Biochemist: The target is a bacterial VapC family toxin from a type II toxin-antitoxin system: MKKYLLDTNTIIYALNKGFKFPNNEYLVSIITEIELFSYSNLTKKDEESLELALSKFQSIELTSNIKEETIKTRRKSKIKLPDSIIVATAIVQNATLVTSDKQLINSQIVETISLEQL

The starting design is a 90-residue minibinder: DEEEEEALKEFVRERLGGEDDEEVEEILEIMLRFRLIMRRIYRSRRDDDDDDDDFFDEDDDDDSDDSASYFFFDFDILYEAFMEKREQKQ

The two are predicted to dock like this:
């Protein structure tokens, strides 16, 4: 069983397209959770449905280790803060980052795959 | 919309094995709301211009409400999550 962390756009795309996740360990950063629930005009029932779907993923908190790794990532690159936290979360968790973001892929700071490679 | 609802009811009926109508209605509402909110989030993020194209653009822009093909996303994940929550209450 492998660990995969999905970035925000990847999880949105996968859920919109009905992607069937193979039996692996799937993670999201707390940043992704914040971004999804920050969408305006969510009703309480919308939030309940989103919480239920996200219960299948493990949300990873912004720990001190992730903070330190985020700082290192930003020193190496021009990656913006939210994406730097996502990359750092993948590094600390020893997870492969599932992304289509060319900046993150080309940075080679963490192992990446596309959603189609799952 | 009536085709979507009928397909979802059949999916839920098969999995619940004749459970009462309240449970069927509850999970149906959850699935329909999730589809609606994920669609709105997806559209909102596609309009967000962040200086590169890091978004999956398969595009179908689709207001075609041919809902049978789009409605299949998420059934299994939401159904499994709903059933796990139901078991935790027991």
């Amino acid at each position: 069983m492998k660990k995969y962390l999905l970035d925000t756009n990847t999880i949105i795309y996968a859920l919109n397209k009905g992607f069937k996740f193979p039996n692996n360990e799937y993670l999201v950063s707390i940043i992704t959770e914040i971004e999804l629930f920050s969408y305006s005009n969510l009703t309480k029932k919308d939030e309940e449905s989103l919480e239920l779907a996200l219960s299948k993923f493990q949300s990873i908190e912004l720990t001190s280790n992730i903070k330190e790794e985020t700082i290192k990532t930003r020193r190496k690159s021009k990656i913006k803060l939210p994406d730097s936290i996502i990359v750092a979360t993948a590094i600390v968790q020893n997870a492969t980052l599932v992304t289509s973001d060319k900046q993150l892929i080309n940075s080679q700071i963490v192992e990446t795959i596309s959603l189609e490679q799952l | 919309d009536e085709e979507e609802e009928e397909a979802l009811k059949e999916f839920v009926r098969e999995r619940l094995g004749g459970e009462d109508d309240e449970e069927v209605e509850e999970i149906l509402e959850i699935m329909l709301r999730f589809r609606l909110i994920m669609r709105r989030i997806y559209r909102s993020r596609r309009d967000d211009d962040d200086d590169d194209d890091d978004f999956f653009d398969e595009d179908d822009d689709d207001d075609s409400d041919d809902s049978a093909s789009y409605f299949f996303f998420d059934f299994d994940i939401l159904y499994e999550a709903f059933m796990e929550k139901r078991e935790q209450k027991q």

How does it sit on the target?

Structural biologist: It has three helices and a long acidic loop between the second and third, but no clear placement on the target. All structures here are computed, so every binding outcome is a prediction rather than a measurement.

Biochemist: Each trial mutates the best binder so far, our working design. If Glu29Lys/Phe56Tyr/Glu80Tyr were built, would it beat the start?

Structural biologist: Probably not; they are predicted to be even. Replacing two helical glutamates and adding a hydroxyl in the loop leaves the placement unresolved, and the start stays.

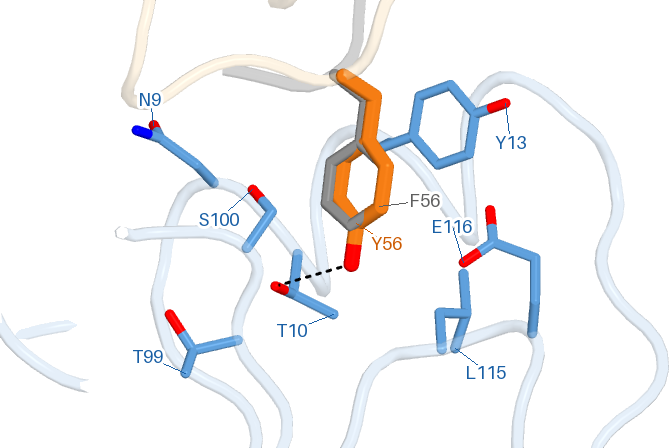
Phe56Tyr near target Asn9, Thr10 and Tyr13, with the old side chain gray, the new one orange and target residues blue. In every panel, a dashed line is a polar contact in that particular model; the text follows the consensus of the predictions, so the two can differ.

Biochemist: What is the expected outcome of Ile30Val/Asp76Arg/Phe82Ala?

Structural biologist: Probably diminished binding. Two hydrophobic side chains shrink and a charge on helix 3 reverses, but there are no reliable contacts to explain the loss.

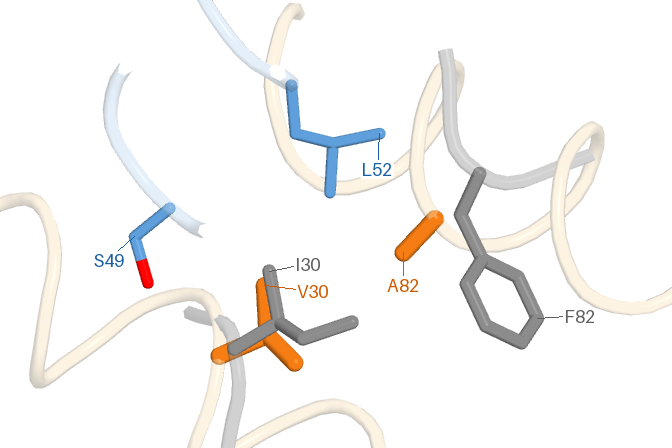
Ile30Val/Phe82Ala with target Ser49 and Leu52.

Biochemist: Is Glu29Lys/Leu78Val/Glu80Leu a stronger or weaker binder?

Structural biologist: Weaker, by prediction. Glu29Lys also appears in the even trial, which casts suspicion on the two helix 3 mutations, though neither is isolated.

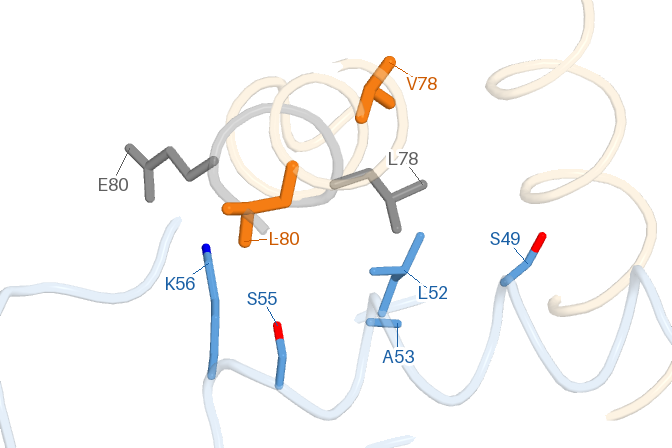
Leu78Val/Glu80Leu with target Leu52, Ala53 and Lys56.

Biochemist: Would Arg40Phe/Asp52Leu/Glu84Asp beat the working design?

Structural biologist: Probably not; the models put them level. Extra hydrophobic groups on helix 2 and the loop still give no definite interface.

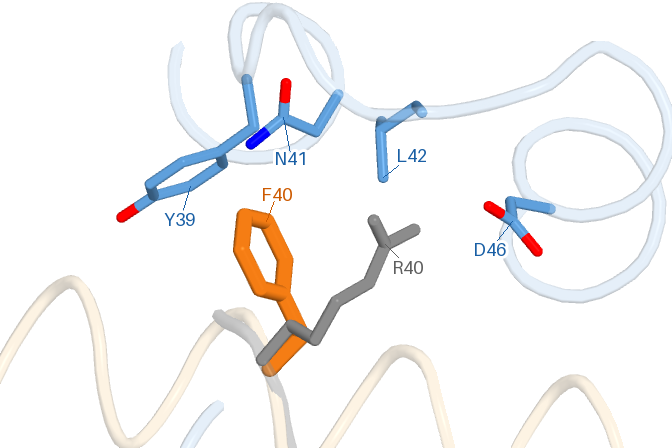
Arg40Phe with target Tyr39, Leu42 and Asp46.

Biochemist: What should we expect from Arg33Glu/Arg40Tyr/Glu80Gln?

Structural biologist: Reduced binding is predicted. Helix 2 loses two arginines, making an acidic binder more acidic, but without a settled placement the cause is unclear.

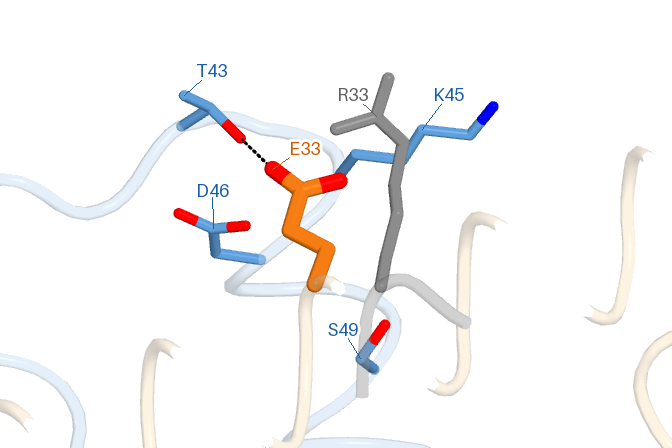
Arg33Glu with target Lys45, Asp46 and Ser49.

Biochemist: Stronger or weaker with Arg39Leu/Glu58Arg/Ala81Lys?

Structural biologist: Weaker in the models. Charges change on helix 2, the loop and helix 3, again with no dependable contacts to interpret.

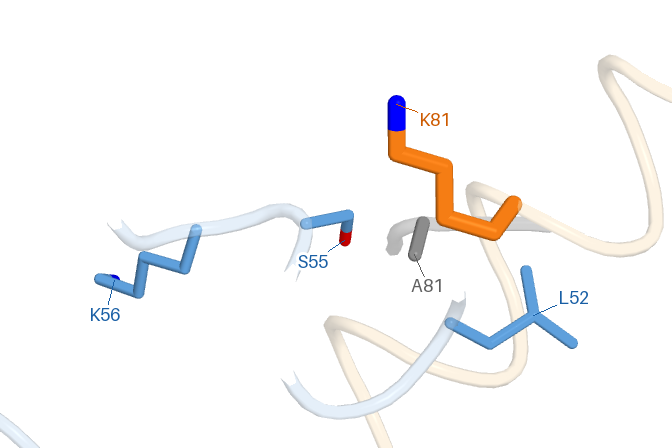
Ala81Lys with target Leu52, Ser55 and Lys56.

Biochemist: Would Phe55Tyr/Ile77Phe outdo the working design?

Structural biologist: Most likely, yes, according to the predictions, and a defined interface appears. In the loop, Tyr55 rests against target Asn9, Thr10, Tyr13 and Ser100, and hydrogen-bonds to that threonine. On helix 3, Phe77 nestles among target Leu15, Ala53, Lys56 and Phe57. A hydroxyl-bearing ring plausibly suits the first, more polar patch, and a plain ring the greasier second. Both mutations carry forward, sharing the credit.

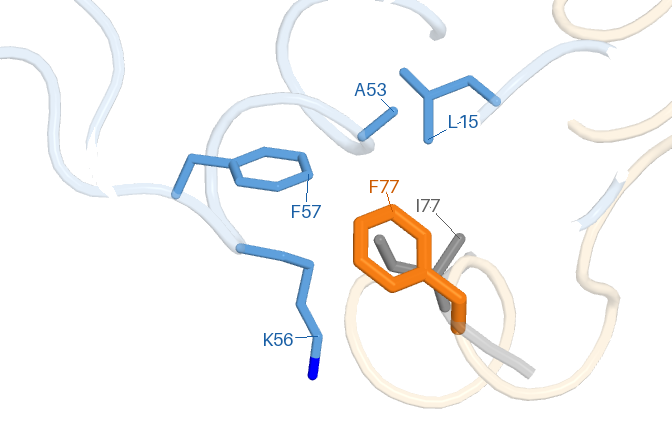
Ile77Phe with target Leu15, Ala53, Lys56 and Phe57.

Biochemist: What is the outlook for Ile37Val/Met38Phe/Phe72Thr?

Structural biologist: Binding is expected to drop, and the placement becomes uncertain. On helix 2 of the working design, Ile37 touches target Leu42 and Asp46, while Met38 meets target Ile12 and Leu15. Binder Phe72 has no steady contact. Valine may be too short, or phenylalanine too rigid to replace methionine.

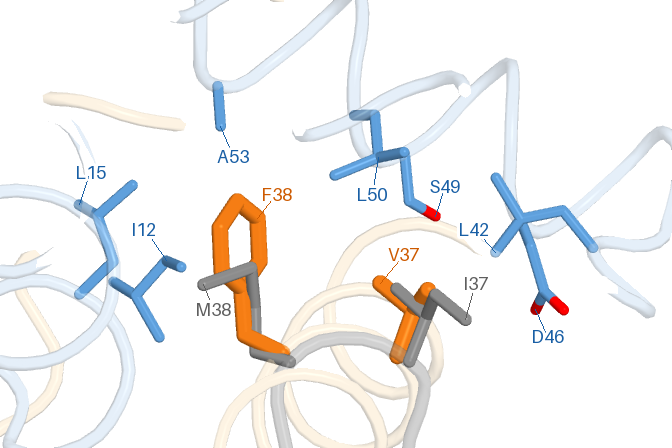
Ile37Val/Met38Phe with target Ile12, Leu15, Leu42 and Asp46.

Biochemist: Does Arg40Leu/Ile41Thr/Tyr55His make a stronger binder or a weaker one?

Structural biologist: A far weaker one, as modelled, with no clear placement. Binder Arg40 has no steady partner, but Ile41 lies against target Ile12, Leu36 and Tyr39, a hydrophobic patch that threonine probably suits poorly. Histidine may also fail to reproduce the packing and hydrogen bond of binder Tyr55.

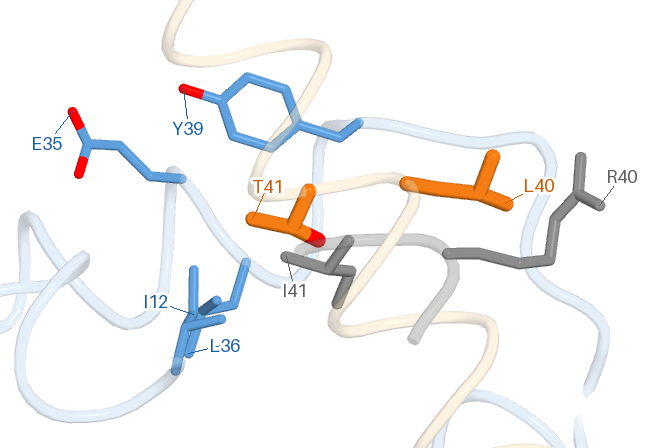
Arg40Leu/Ile41Thr with target Ile12, Leu36 and Tyr39.

Biochemist: If Arg45Glu/Phe56Trp were built, would it come out ahead?

Structural biologist: Probably not; it is predicted to fall short, without a defined interface. Arg45, on helix 2, hydrogen-bonds to target Asn9 and forms a salt bridge with target Glu35, which could repel a glutamate. In the loop, Phe56 touches target Asn9 and Ile12, where tryptophan may be too bulky.

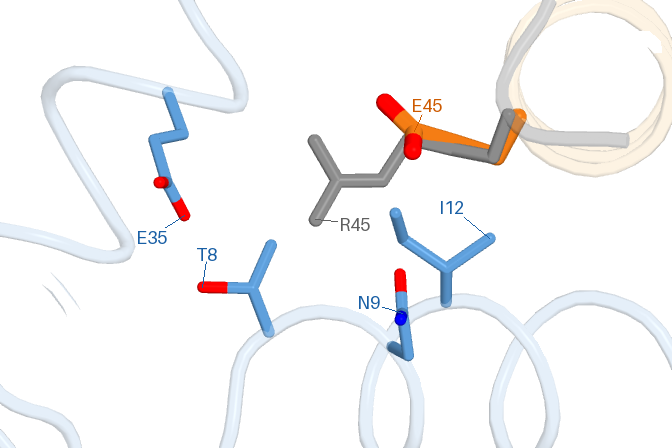
Arg45Glu with target Asn9, Ile12 and Glu35.

Biochemist: What is expected of Glu2Ala/Arg33Ser/Ile41Met?

Structural biologist: Probably improved binding. Met41 keeps the isoleucine's contacts and also reaches target Leu50, suggesting that a longer, flexible chain fills this patch better. Ser33 still touches target Lys45 but gives up the arginine's salt bridge to target Asp46, while binder position 2 makes no steady contact either way.

Elsewhere, binder Arg35 gains a hydrogen bond to the target Asn16 backbone, binder Asp51 gains one to target Asn9, and binder Phe56 picks up target Tyr13. Binder Arg45 loses its bridge to target Glu35, so that pairing seems dispensable. All three mutations are kept.

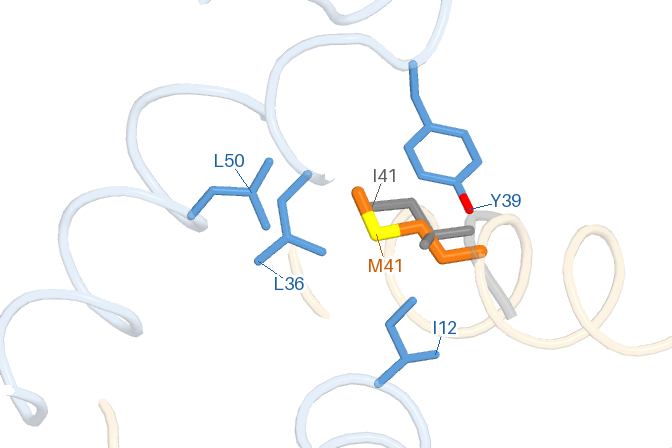
Ile41Met with target Ile12, Leu36, Tyr39 and Leu50.

Biochemist: Which describes Met41Asn/Tyr55Gln/Glu80Ser, stronger or weaker?

Structural biologist: Far weaker in the predictions, with the placement lost. Polar amides replace the methionine on the hydrophobic patch and the ring beside target Tyr13, and serine cannot keep binder Glu80's salt bridge to target Lys56. Any of these could contribute.

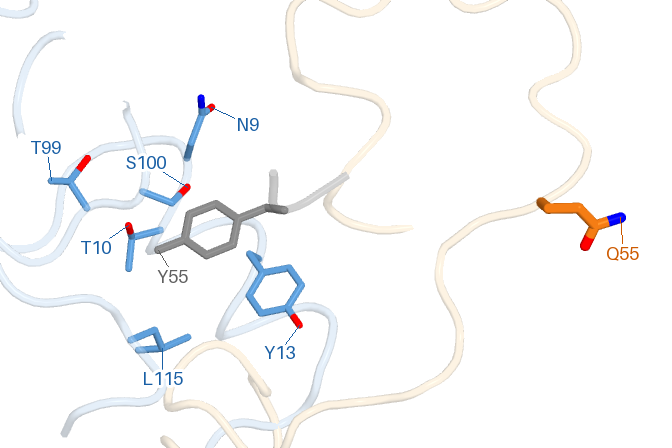
Tyr55Gln, laid onto the earlier design's pose, with target Asn9, Thr10, Tyr13 and Ser100.

Biochemist: Would Glu29Asp/Phe73Trp/Ala81Pro beat the working design?

Structural biologist: Most likely, yes, by a large predicted margin. On helix 3, Phe73 touches only target Gly18, whereas Trp73 covers target Leu15, Gly18 and Phe19 and hydrogen-bonds to the backbone of the last two. Pro81 adds target Lys56 to the alanine's contact with target Leu52. Asp29 stays against target Lys45 but loses the salt bridge.

Binder Arg35 also gains a hydrogen bond to the target Leu15 backbone, while binder Phe34 and Phe82 lose packing against target Ser49 and Leu52, respectively. The larger tryptophan ring is a plausible main cause, but it isn't tested alone. All three carry forward.

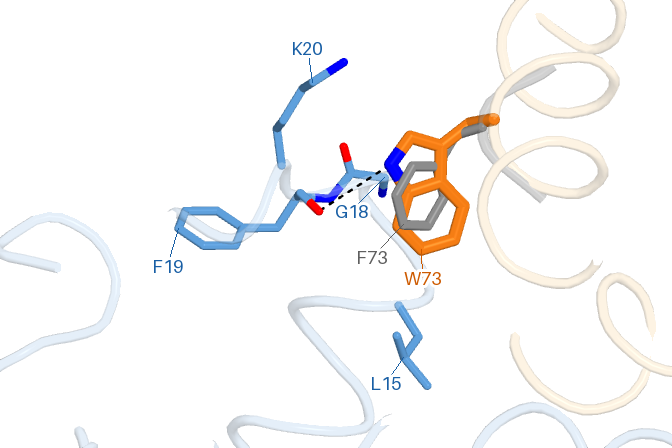
Phe73Trp with target Leu15, Gly18 and Phe19.

Biochemist: What outcome is expected for Met41Thr/Trp73Ile/Phe82Ile?

Structural biologist: Greatly diminished binding is predicted, with no settled interface. Binder Phe82 only grazes target Leu52, so the other mutations are likelier causes: threonine lacks methionine's hydrophobic reach, and isoleucine lacks tryptophan's broad ring and side-chain hydrogen-bond donor.

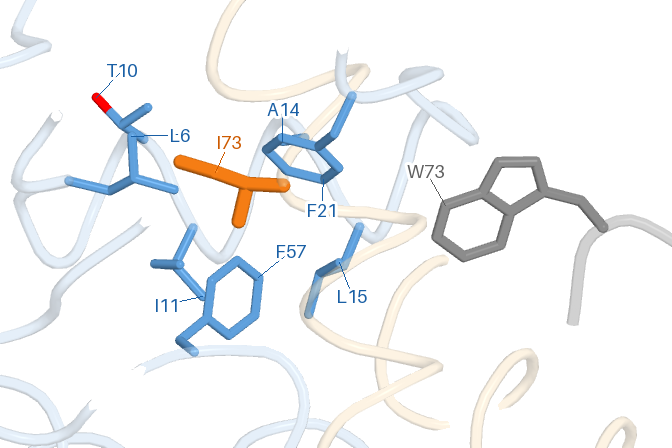
Trp73Ile, laid onto the earlier design's pose, with target Leu15, Phe21 and Phe57.

Biochemist: Is Tyr42Phe/Lys85Arg stronger or weaker?

Structural biologist: Neither; computed binding is about equal. Phe42, on helix 2, keeps the tyrosine's contacts with target Tyr13, Asn16 and Lys17, so the hydroxyl seems unnecessary. Arg85, on helix 3, still touches target Leu52 and adds salt bridges to target Glu48 and Glu51, without evident benefit. The working design stays.

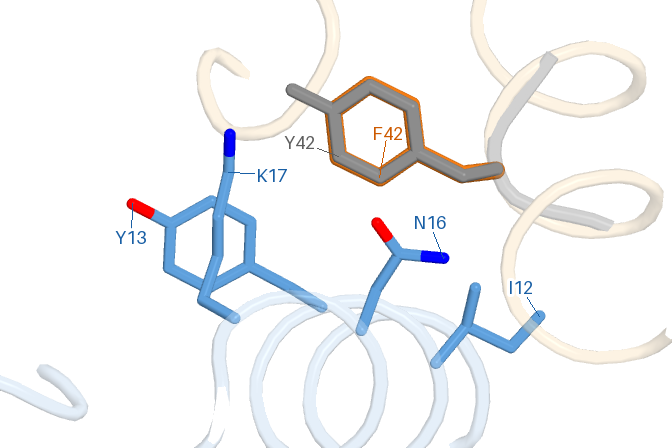
Tyr42Phe with target Tyr13, Asn16 and Lys17.

Biochemist: Would Ile37Thr/Lys89Arg do better than the working design?

Structural biologist: Probably not; it is predicted to fall far short and lose its defined placement. Binder Lys89 has no steady contact, whereas binder Ile37 leans on target Leu42. Making that side chain smaller and polar is the likelier cause, consistent with the earlier loss involving valine.

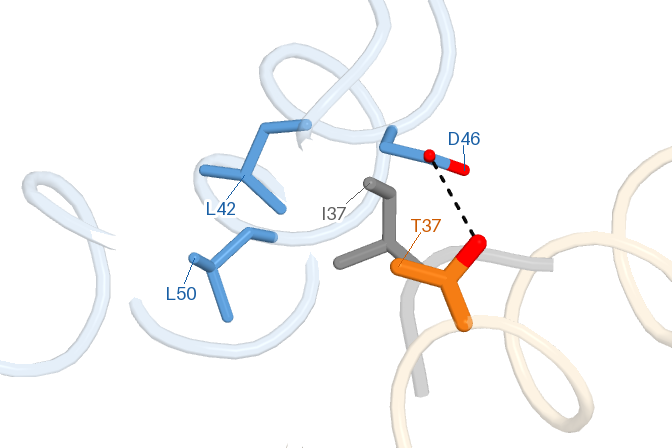
Ile37Thr with target Leu42, Asp46 and Leu50.

Biochemist: Which design is best overall?

Structural biologist: The one carrying Glu2Ala/Glu29Asp/Arg33Ser/Ile41Met/Phe55Tyr/Phe73Trp/Ile77Phe/Ala81Pro, predicted to bind far better than the start: DAEEEEALKEFVRERLGGEDDEEVEEILDIMLSFRLIMRRMYRSRRDDDDDDDDYFDEDDDDDSDDSASYFFWDFDFLYEPFMEKREQKQ

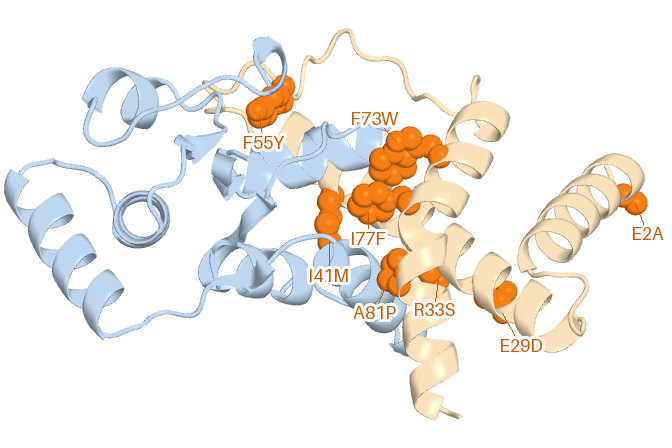
The final complex, with the target pale blue, the binder pale orange and side chains that differ from the start as orange spheres.

Biochemist: So what does this target want from a binder?

Structural biologist: The predictions favor hydrophobic packing from two helices, supported by the loop. On helix 2, they favor Ile37 against target Leu42, Met38 against target Leu15, and Met41 reaching target Leu50. On helix 3, they favor large aromatics: Trp73 along the target's Gly18 and Phe19 backbone, and Phe77 beside target Leu15 and Phe57. Around target Asn9 and Thr10, they favor side chains that both pack and hydrogen-bond, such as binder Arg45 and Tyr55. Binder Glu26, Asp54 and Asp60 add salt bridges to target Lys45, Lys102 and Lys17, respectively, although individual bridges elsewhere come and go without tracking the outcome.

The predictions disfavor small polar residues at binder positions 37 and 41, and replacing Tyr55 or Trp73 with smaller side chains. Since the mutations all come in groups, each single-position preference remains an inference.